The surface in question, on a TIGR00159 family protein from Nitrospirota, was a patch of hydrophobic side chains and exposed loop backbone, with acidic residues around it. A 63-residue minibinder covered it with the first two of its three helices.

Target sequence: MGADGSAIVILFQPEIRKALAQMGKARFLSSLTPAEELRSLEEIVRASVALANRKIGALMVIERETSLKDFIEIGVQLDAKIAKELLLSIFHPTSPVHDGAVVISGNRIIAAGCFLPLTLSAELSKSLGTRHRAGIGLTEETDAVAIIVSEETGTIAISTGGNIRKNVDMGALREFLTEIFVSPKDKKDEK

Starting binder: MSEEEADEQMEYYLRMFRRFARRLGMSIEEVEYKLRRLAERYGFSEEELREALEEYREAQRQQ

Co-folded model of the target and the binder:
């Protein structure tokens, strides 16, 4: 049995190279196996839906190219594996840090209880809760992705670039995160 | 932004931070460090920072 030869053949096979390329395009996921990358995104999606169904308020932000160091520094340092159950515990109303944001980076929950800037938009301030305003405030200044769950309505919103998309369902959330964190260049490859 | 809106945001951050620090039992040194970082980020005056620190010290003594 040529285990060494098998490893070499696997690396040169077009379908395996394509799969690895498609899964490793987002820079924050570049150090992960394809399975770990997909698992982490799905944990975030499932946590968001579970929080929404329970009407538990939440604010999760995913760092991209712009450093969130200043916001991470204020929070409680966790450096934990992304897990739905941990996210549910962090945002549970009895948690000492449920009021703050969770910062996700490098496929890890870096910190909880982070304080984000509030958007100064007067129109948005009157129509949105504080978590929504904080998510938008951060994405006005950075390229981060914010996922917001309303404790009042049990709905999921996404903010990027200072904009907000409300009433996002599970499929739309999964599709959005996949598009952000999987490079579109691999879709042009015929194989 | 009006002065009224700015005061409301500052009070929100201070209130949230006080709850956070109390629940976690932060030392006064950690509180001072984190409050200074918040003040730099969100524009608290030195007087507002001093008042927030004094309030935290007083609250800790009453525990």
């Amino acid at each position: 049995m040529g285990a060494d030869g098998s490893a070499i053949v696997i690396l040169f096979q077009p379908e395996i190279r394509k799969a690895l390329a498609q899964m490793g395009k987002a820079r924050f996921l570049s150090s992960l196996t394809p399975a770990e990358e997909l698992r982490s995104l799905e944990e975030i999606v499932r946590a968001s839906v579970a929080l929404a169904n329970r009407k538990i308020g939440a604010l999760m932000v995913i760092e991209r190219e712009t450093s969130l160091k200043d916001f991470i520094e204020i929070g409680v340092q966790l450096d934990a594996k992304i897990a739905k159950e941990l996210l549910l515990s962090i945002f549970h109303p009895t948690s000492p840090v449920h009021d703050g944001a969770v910062v996700i980076s490098g496929n890890r929950i870096i910190a909880a209880g982070c304080f984000l800037p509030l958007t100064l938009s007067a129109e948005l301030s009157k129509s949105l809760g504080t978590r929504h305003r904080a998510g938008i405030g951060l994405t006005e200044e950075t390229d981060a992705v914010a996922i917001i769950v309303s404790e009042e309505t049990g709905t999921i919103a996404i903010s990027t670039g200072g904009n907000i998309r409300k009433n996002v369902d599970m499929g739309a959330l999964r599709e959005f995160l996949t598009e952000i964190f999987v490079s579109p260049k691999d879709k042009k490859d015929e194989k | 932004m009006s002065e009224e809106e700015a005061d409301e945001q500052m009070e929100y951050y201070l209130r949230m931070f006080r709850r956070f620090a109390r629940r976690l039992g932060m030392s006064i040194e950690e509180v001072e460090y984190k409050l200074r970082r918040l003040a730099e980020r969100y524009g608290f005056s030195e007087e507002e920072l001093r008042e927030a620190l004094e309030e935290y010290r007083e609250a800790q003594r009453q525990q």

All structures and binding effects described here were computed, not measured. Binder helix 1 lay along the target loops carrying P96, D99, F115 and L118, while helix 2 reached F71, I74 and nearby acids. Below, residues numbered 70 or higher belong to the target, and lower numbers to the binder. Each round mutated the current lead, initially the starting binder.

Round 1 tried L24R+R37D, and predicted binding was reduced. L24 had rested against target P96, and R37 had formed salt bridges with D70 and E73. The variant could not be placed reliably, but an aspartate facing those acids would plausibly be repelled.

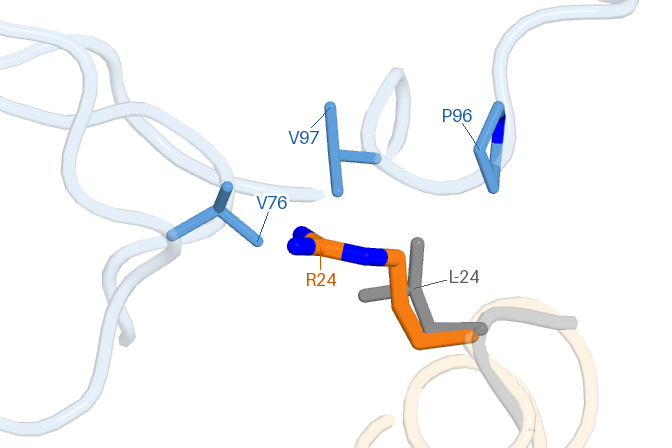
L24R overlaid on the earlier pose, with the old side chain gray, the new one orange, and target V76, P96 and V97 blue. Each close-up shows one of several predicted models, with close polar atoms joined by dashes; some don't hold up in repeat predictions, and the text doesn't count them.

In round 2, F20V+L38F underperformed in silico. F20 had nestled among target V76, V97 and F115, and L38 against I74 and F115. Shrinking one and enlarging the other may have spoiled the fit, though no dependable model showed how.

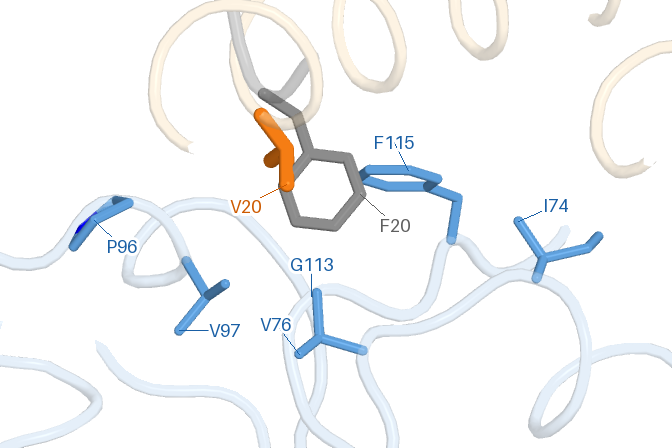
F20V beside target V76, V97 and F115.

Round 3, F17V+R41E, brought a predicted loss. F17 had touched target F115, while R41 had leaned on F71 and paired with E141. The new geometry was uncertain, leaving both reduced packing and charge repulsion as possible causes.

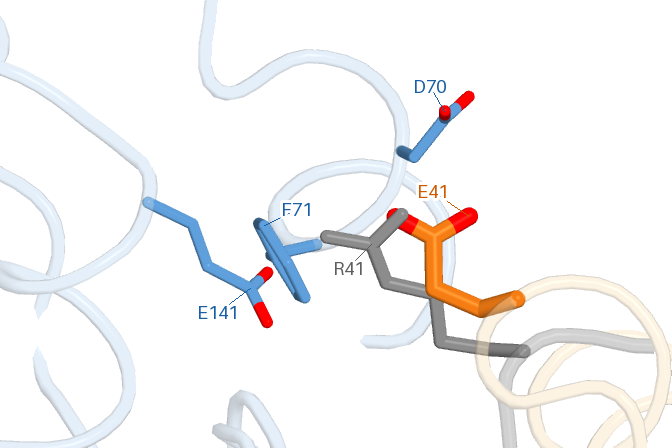
R41E with target D70, F71 and E141.

With F20L+L24Q in round 4, predicted binding fell. These helix 1 positions had covered target V76, P96, V97 and F115. A smaller side chain and a polar one might cover that greasy patch less well, but their contacts could not be established.

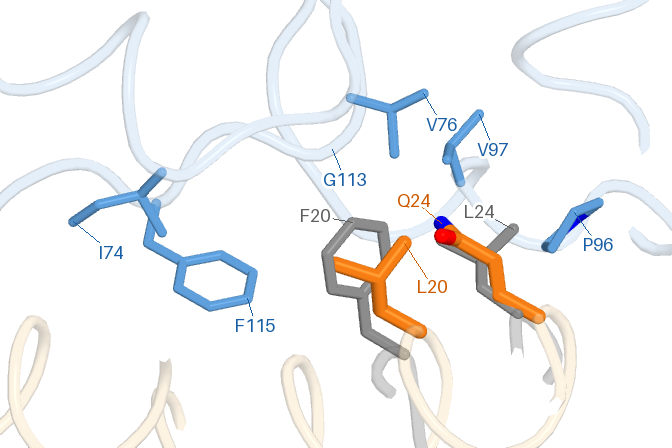
F20L+L24Q near target V76, P96, V97 and F115.

Round 5 introduced M16R+R50Q, for a large predicted gain. On helix 1, M16 had simply lain against target D99 and F115. Arginine kept the F115 contact and hydrogen-bonded to the backbone of D99 and C114, a natural job for a long side chain tipped with donors. Position 50, on helix 3, had no consistent target contact before or after, so M16R was the likelier cause, although it was not tested alone. Both mutations entered the current lead.

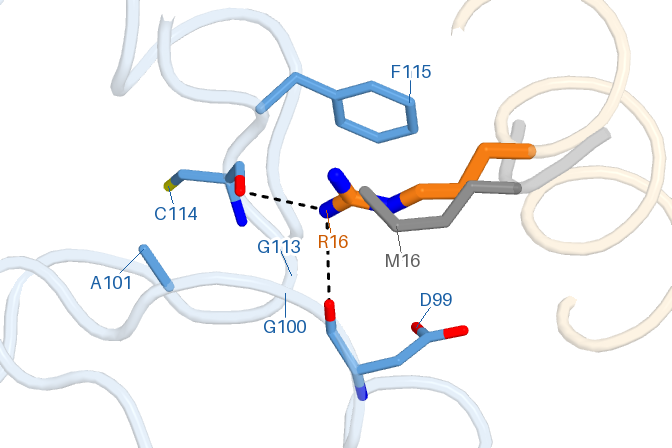
M16R among target D99, C114 and F115.

Round 6 tested Y13F+F20Q and left predicted binding about unchanged. Without its hydroxyl, position 13 lost its hydrogen bonds to the backbone of target L116 and L118, and instead packed against F115 and L116. Q20 gave up contact with G75 and V76 but bonded to the G113 backbone. Gains and losses may have cancelled, and the pair was not kept.

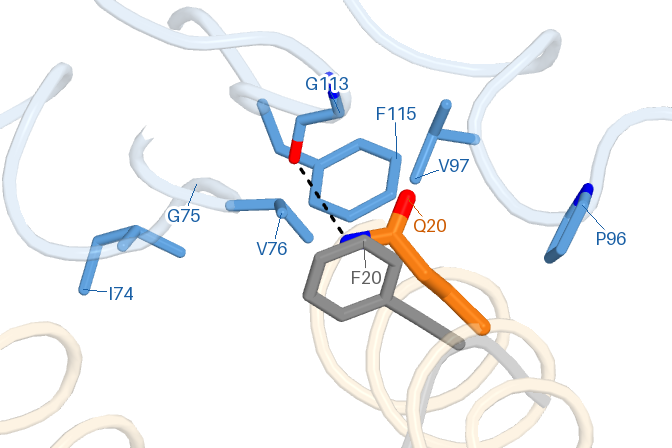
F20Q beside target V76, V97, G113 and F115.

R16F+R41A, in round 7, underperformed heavily in silico. No trustworthy complex emerged, but phenylalanine could not have supplied R16's hydrogen bonds to the target backbone, nor alanine R41's salt bridge to E141.

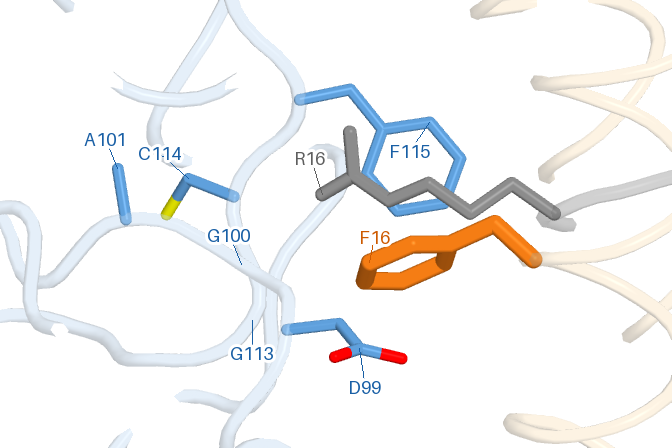
R16F with target D99, C114 and F115.

Round 8 paired F17L+L38F, and the predicted loss was large. Both original side chains had met target F115, with L38 also touching I74. The variant's placement was unresolved, but since both replacements were hydrophobic, shape probably mattered here.

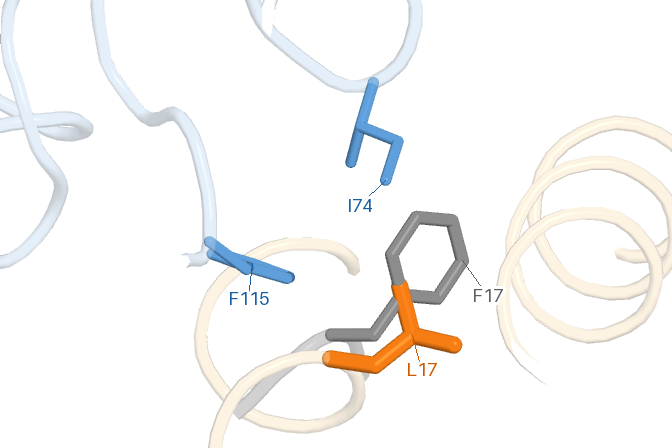
F17L next to target I74 and F115.

In round 9, R16F+R37K sharply reduced predicted binding. F16 lay against target D99, G100 and F115 but lacked arginine's backbone hydrogen bonds. K37 kept the E73 salt bridge and touched I74, but lost D70, and binder Y13 lost its bond to L116. Packing at position 16 seemed a poor substitute for hydrogen bonding, though K37 may have shared the blame.

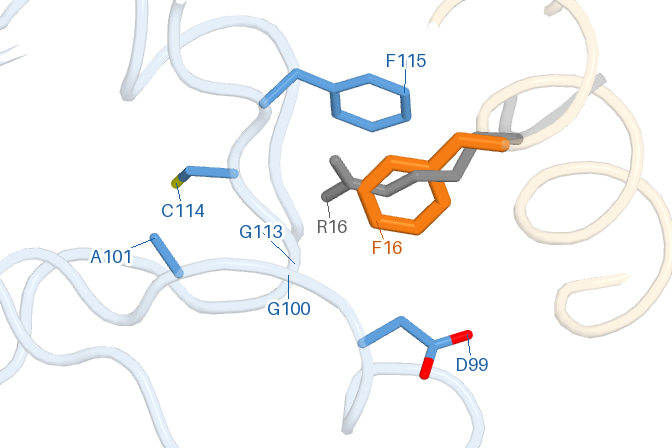
R16F among target D99, G100, C114 and F115.

Round 10, Q9I+Y42F, outperformed the current lead in silico and replaced it. On helix 2, Y42 had been touching only target P117, whereas F42 spread across F115, L116 and P117. Position 9 stayed at the fringe, grazing L120. Elsewhere, R16 gained packing against D99 and a bond to the G113 backbone, and R37 regained I74. Removing the hydroxyl may have let the ring settle closer, though neither mutation was isolated.

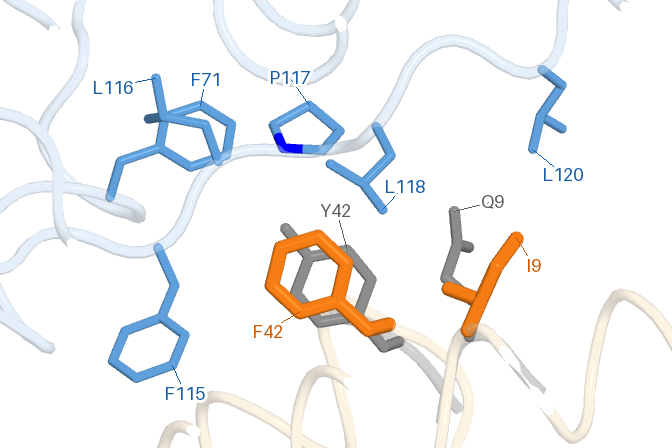
Q9I+Y42F with target F115, L116, P117, L118 and L120.

Y13F+R16Q followed in round 11, with a large predicted loss. Y13 had bonded to the target backbone at L116 and L118, and R16 at G113 and C114. The new contacts were undetermined, but the tolerance of Y13F in round 6 pointed toward the shorter, uncharged Q16.

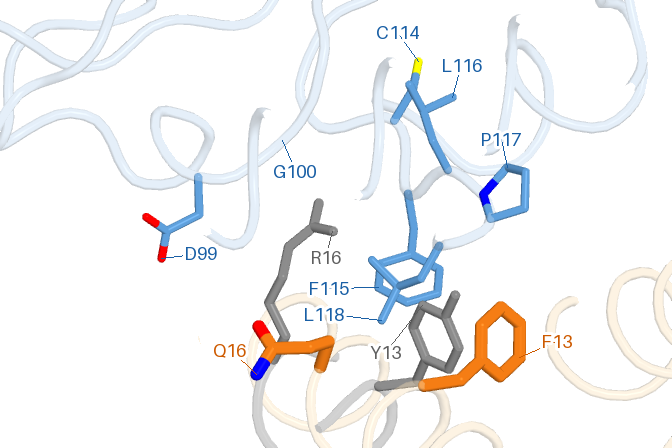
Y13F+R16Q near target D99, C114, L116 and L118.

Round 12 tried Y33K+L38D, and predicted binding dropped steeply. Y33 had only brushed target E73, while L38 had sat against I74 and F115. Burying a charge there would likely be costly, although the modelling gave no firm arrangement to confirm it.

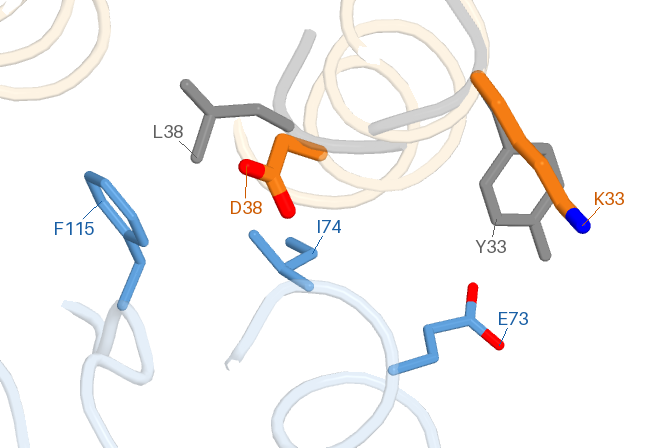
Y33K+L38D overlaid on the earlier pose, with target E73, I74 and F115.

In round 13, R41E+F42I fell far behind in silico. R41 had paired with target E141, and F42 had covered F115 through P117. With no reliable structure, like-charge repulsion and the missing ring remained plausible but unconfirmed explanations.

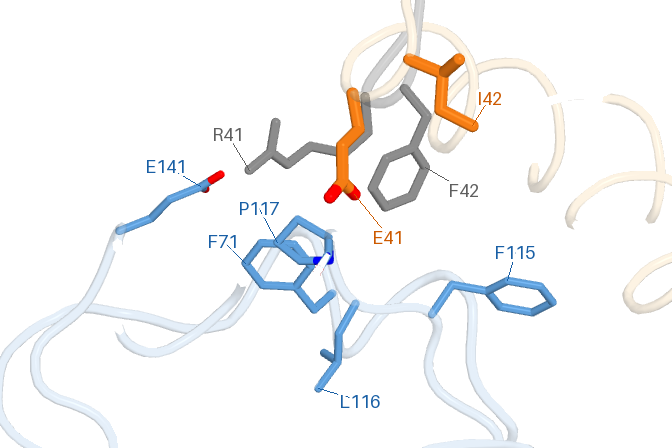
R41E+F42I overlaid on the earlier pose, with target F71, F115, P117 and E141.

Round 14, I9V+F42L, reduced predicted binding. Neither smaller side chain held a lasting target contact, so F42's packing across F115 through P117 vanished. Binder R16 also lost its bond to G113. Leucine apparently lacked the ring's reach, and new F115 contacts from Y13 and R41 did not seem to compensate.

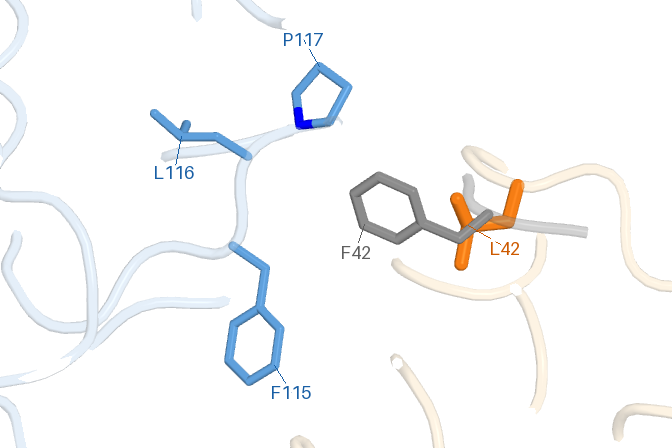
F42L beside target F115, L116 and P117.

With M1P+F20Q in round 15, predicted binding improved. Proline touched target L120, as methionine had. Q20 gave up the ring's contacts with G75, V76 and F115, stayed against V97 and G113, and hydrogen-bonded to the G113 backbone. That bond may have outweighed the lost packing. F20Q had brought no net gain in round 6, however, so its partner mutation or the changed background probably mattered. This variant became the current lead.

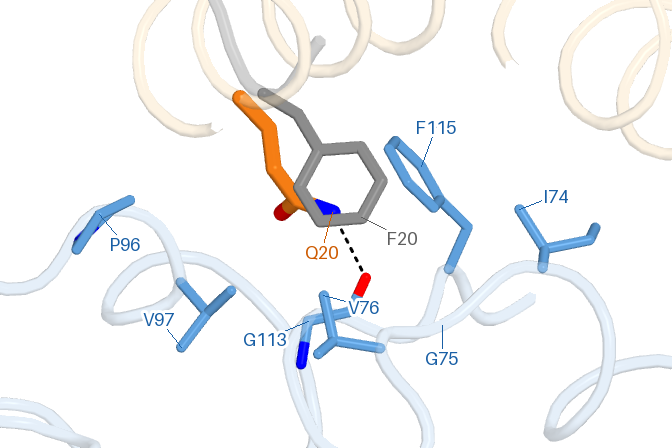
F20Q among target V76, V97, G113 and F115.

Round 16 tested F17L+L38I and produced a predicted loss. Both replacements still met target F115, and I38 still met I74, so their own contacts explained little. Among other shifts, binder Y13 and R23 lost bonds to the backbone of L118 and T94 respectively, perhaps because reshaped packing nudged helix 1.

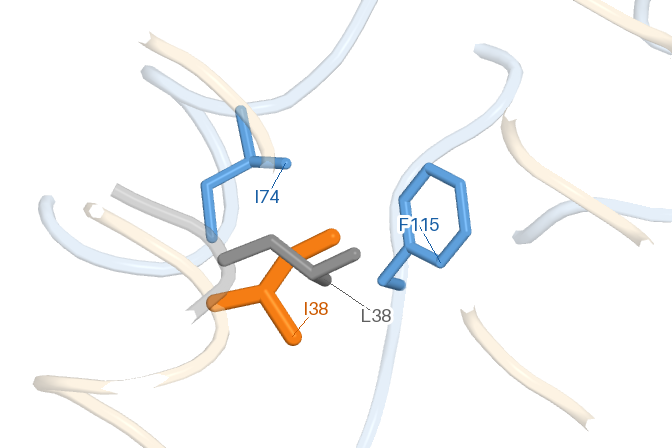
L38I next to target I74 and F115.

After R37K+R41L in round 17, predicted binding was essentially unchanged. The salt bridges to target D70, E73 and E141 disappeared, while K37 lay against I74 and L41 against D70 and F71. Those charge pairs seemed dispensable when packing remained. The current lead stayed.

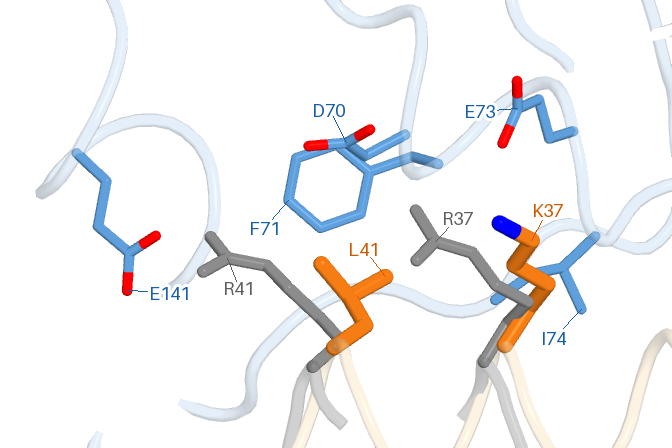
R37K+R41L with target D70, F71, E73, I74 and E141.

Round 18, Y13F+R23G, made little difference to predicted binding and was not carried forward. F13 traded bonds to the target's L116 and L118 backbone for contact with F115. G23 lost arginine's bond to the T94 backbone and only skimmed P96. These hydrogen bonds apparently added little on balance.

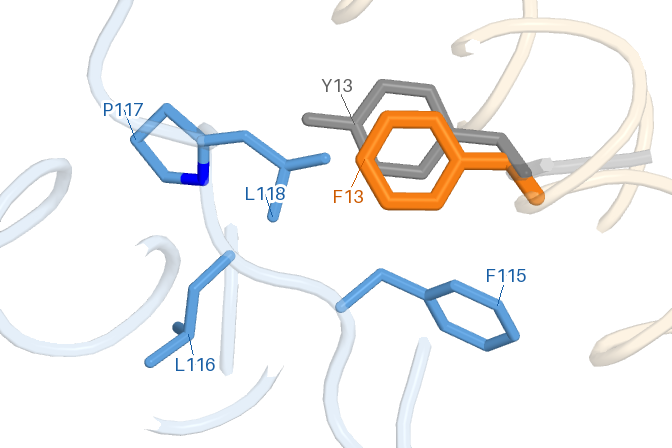
Y13F beside target F115, L116, P117 and L118.

The best design was therefore the one from round 15, carrying M1P+Q9I+M16R+F20Q+Y42F+R50Q. It far outperformed the starting binder in silico, with a confidently modelled interface.

Final binder: PSEEEADEIMEYYLRRFRRQARRLGMSIEEVEYKLRRLAERFGFSEEELQEALEEYREAQRQQ

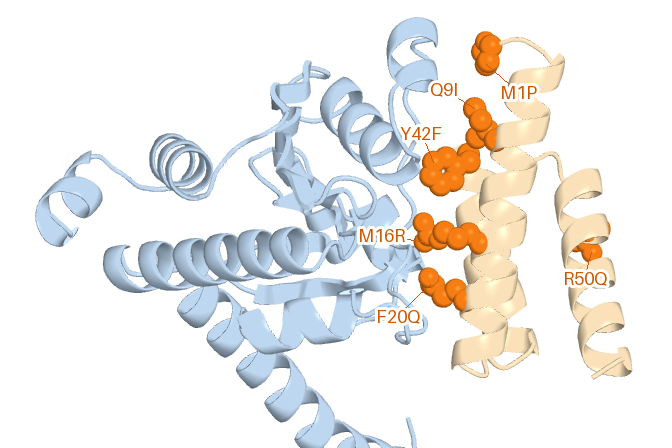
The final complex, with the target pale blue, the binder pale orange, and side chains that differ from the start as orange spheres.

The predictions favored a binder that surrounded target F115 with well-fitted hydrophobic side chains and hydrogen-bonded to the backbone beside it. Arginine at binder position 16, reaching G113 and C114, had the strongest support, since every variant that replaced it suffered a large predicted loss. The preferred packing came from phenylalanine at 17 and 42 and leucine at 38. Position 20 accommodated a glutamine bonded to G113, whereas variants with valine or leucine there underperformed.

There was more freedom at binder positions 13, 23, 37 and 41, where polar contacts could be traded away at little predicted cost. The changes to avoid were acidic residues at 37, 38 or 41, smaller side chains at 17 or 42, and a different shape at 38. Because mutations always came in pairs, each of these single-position preferences remained an inference.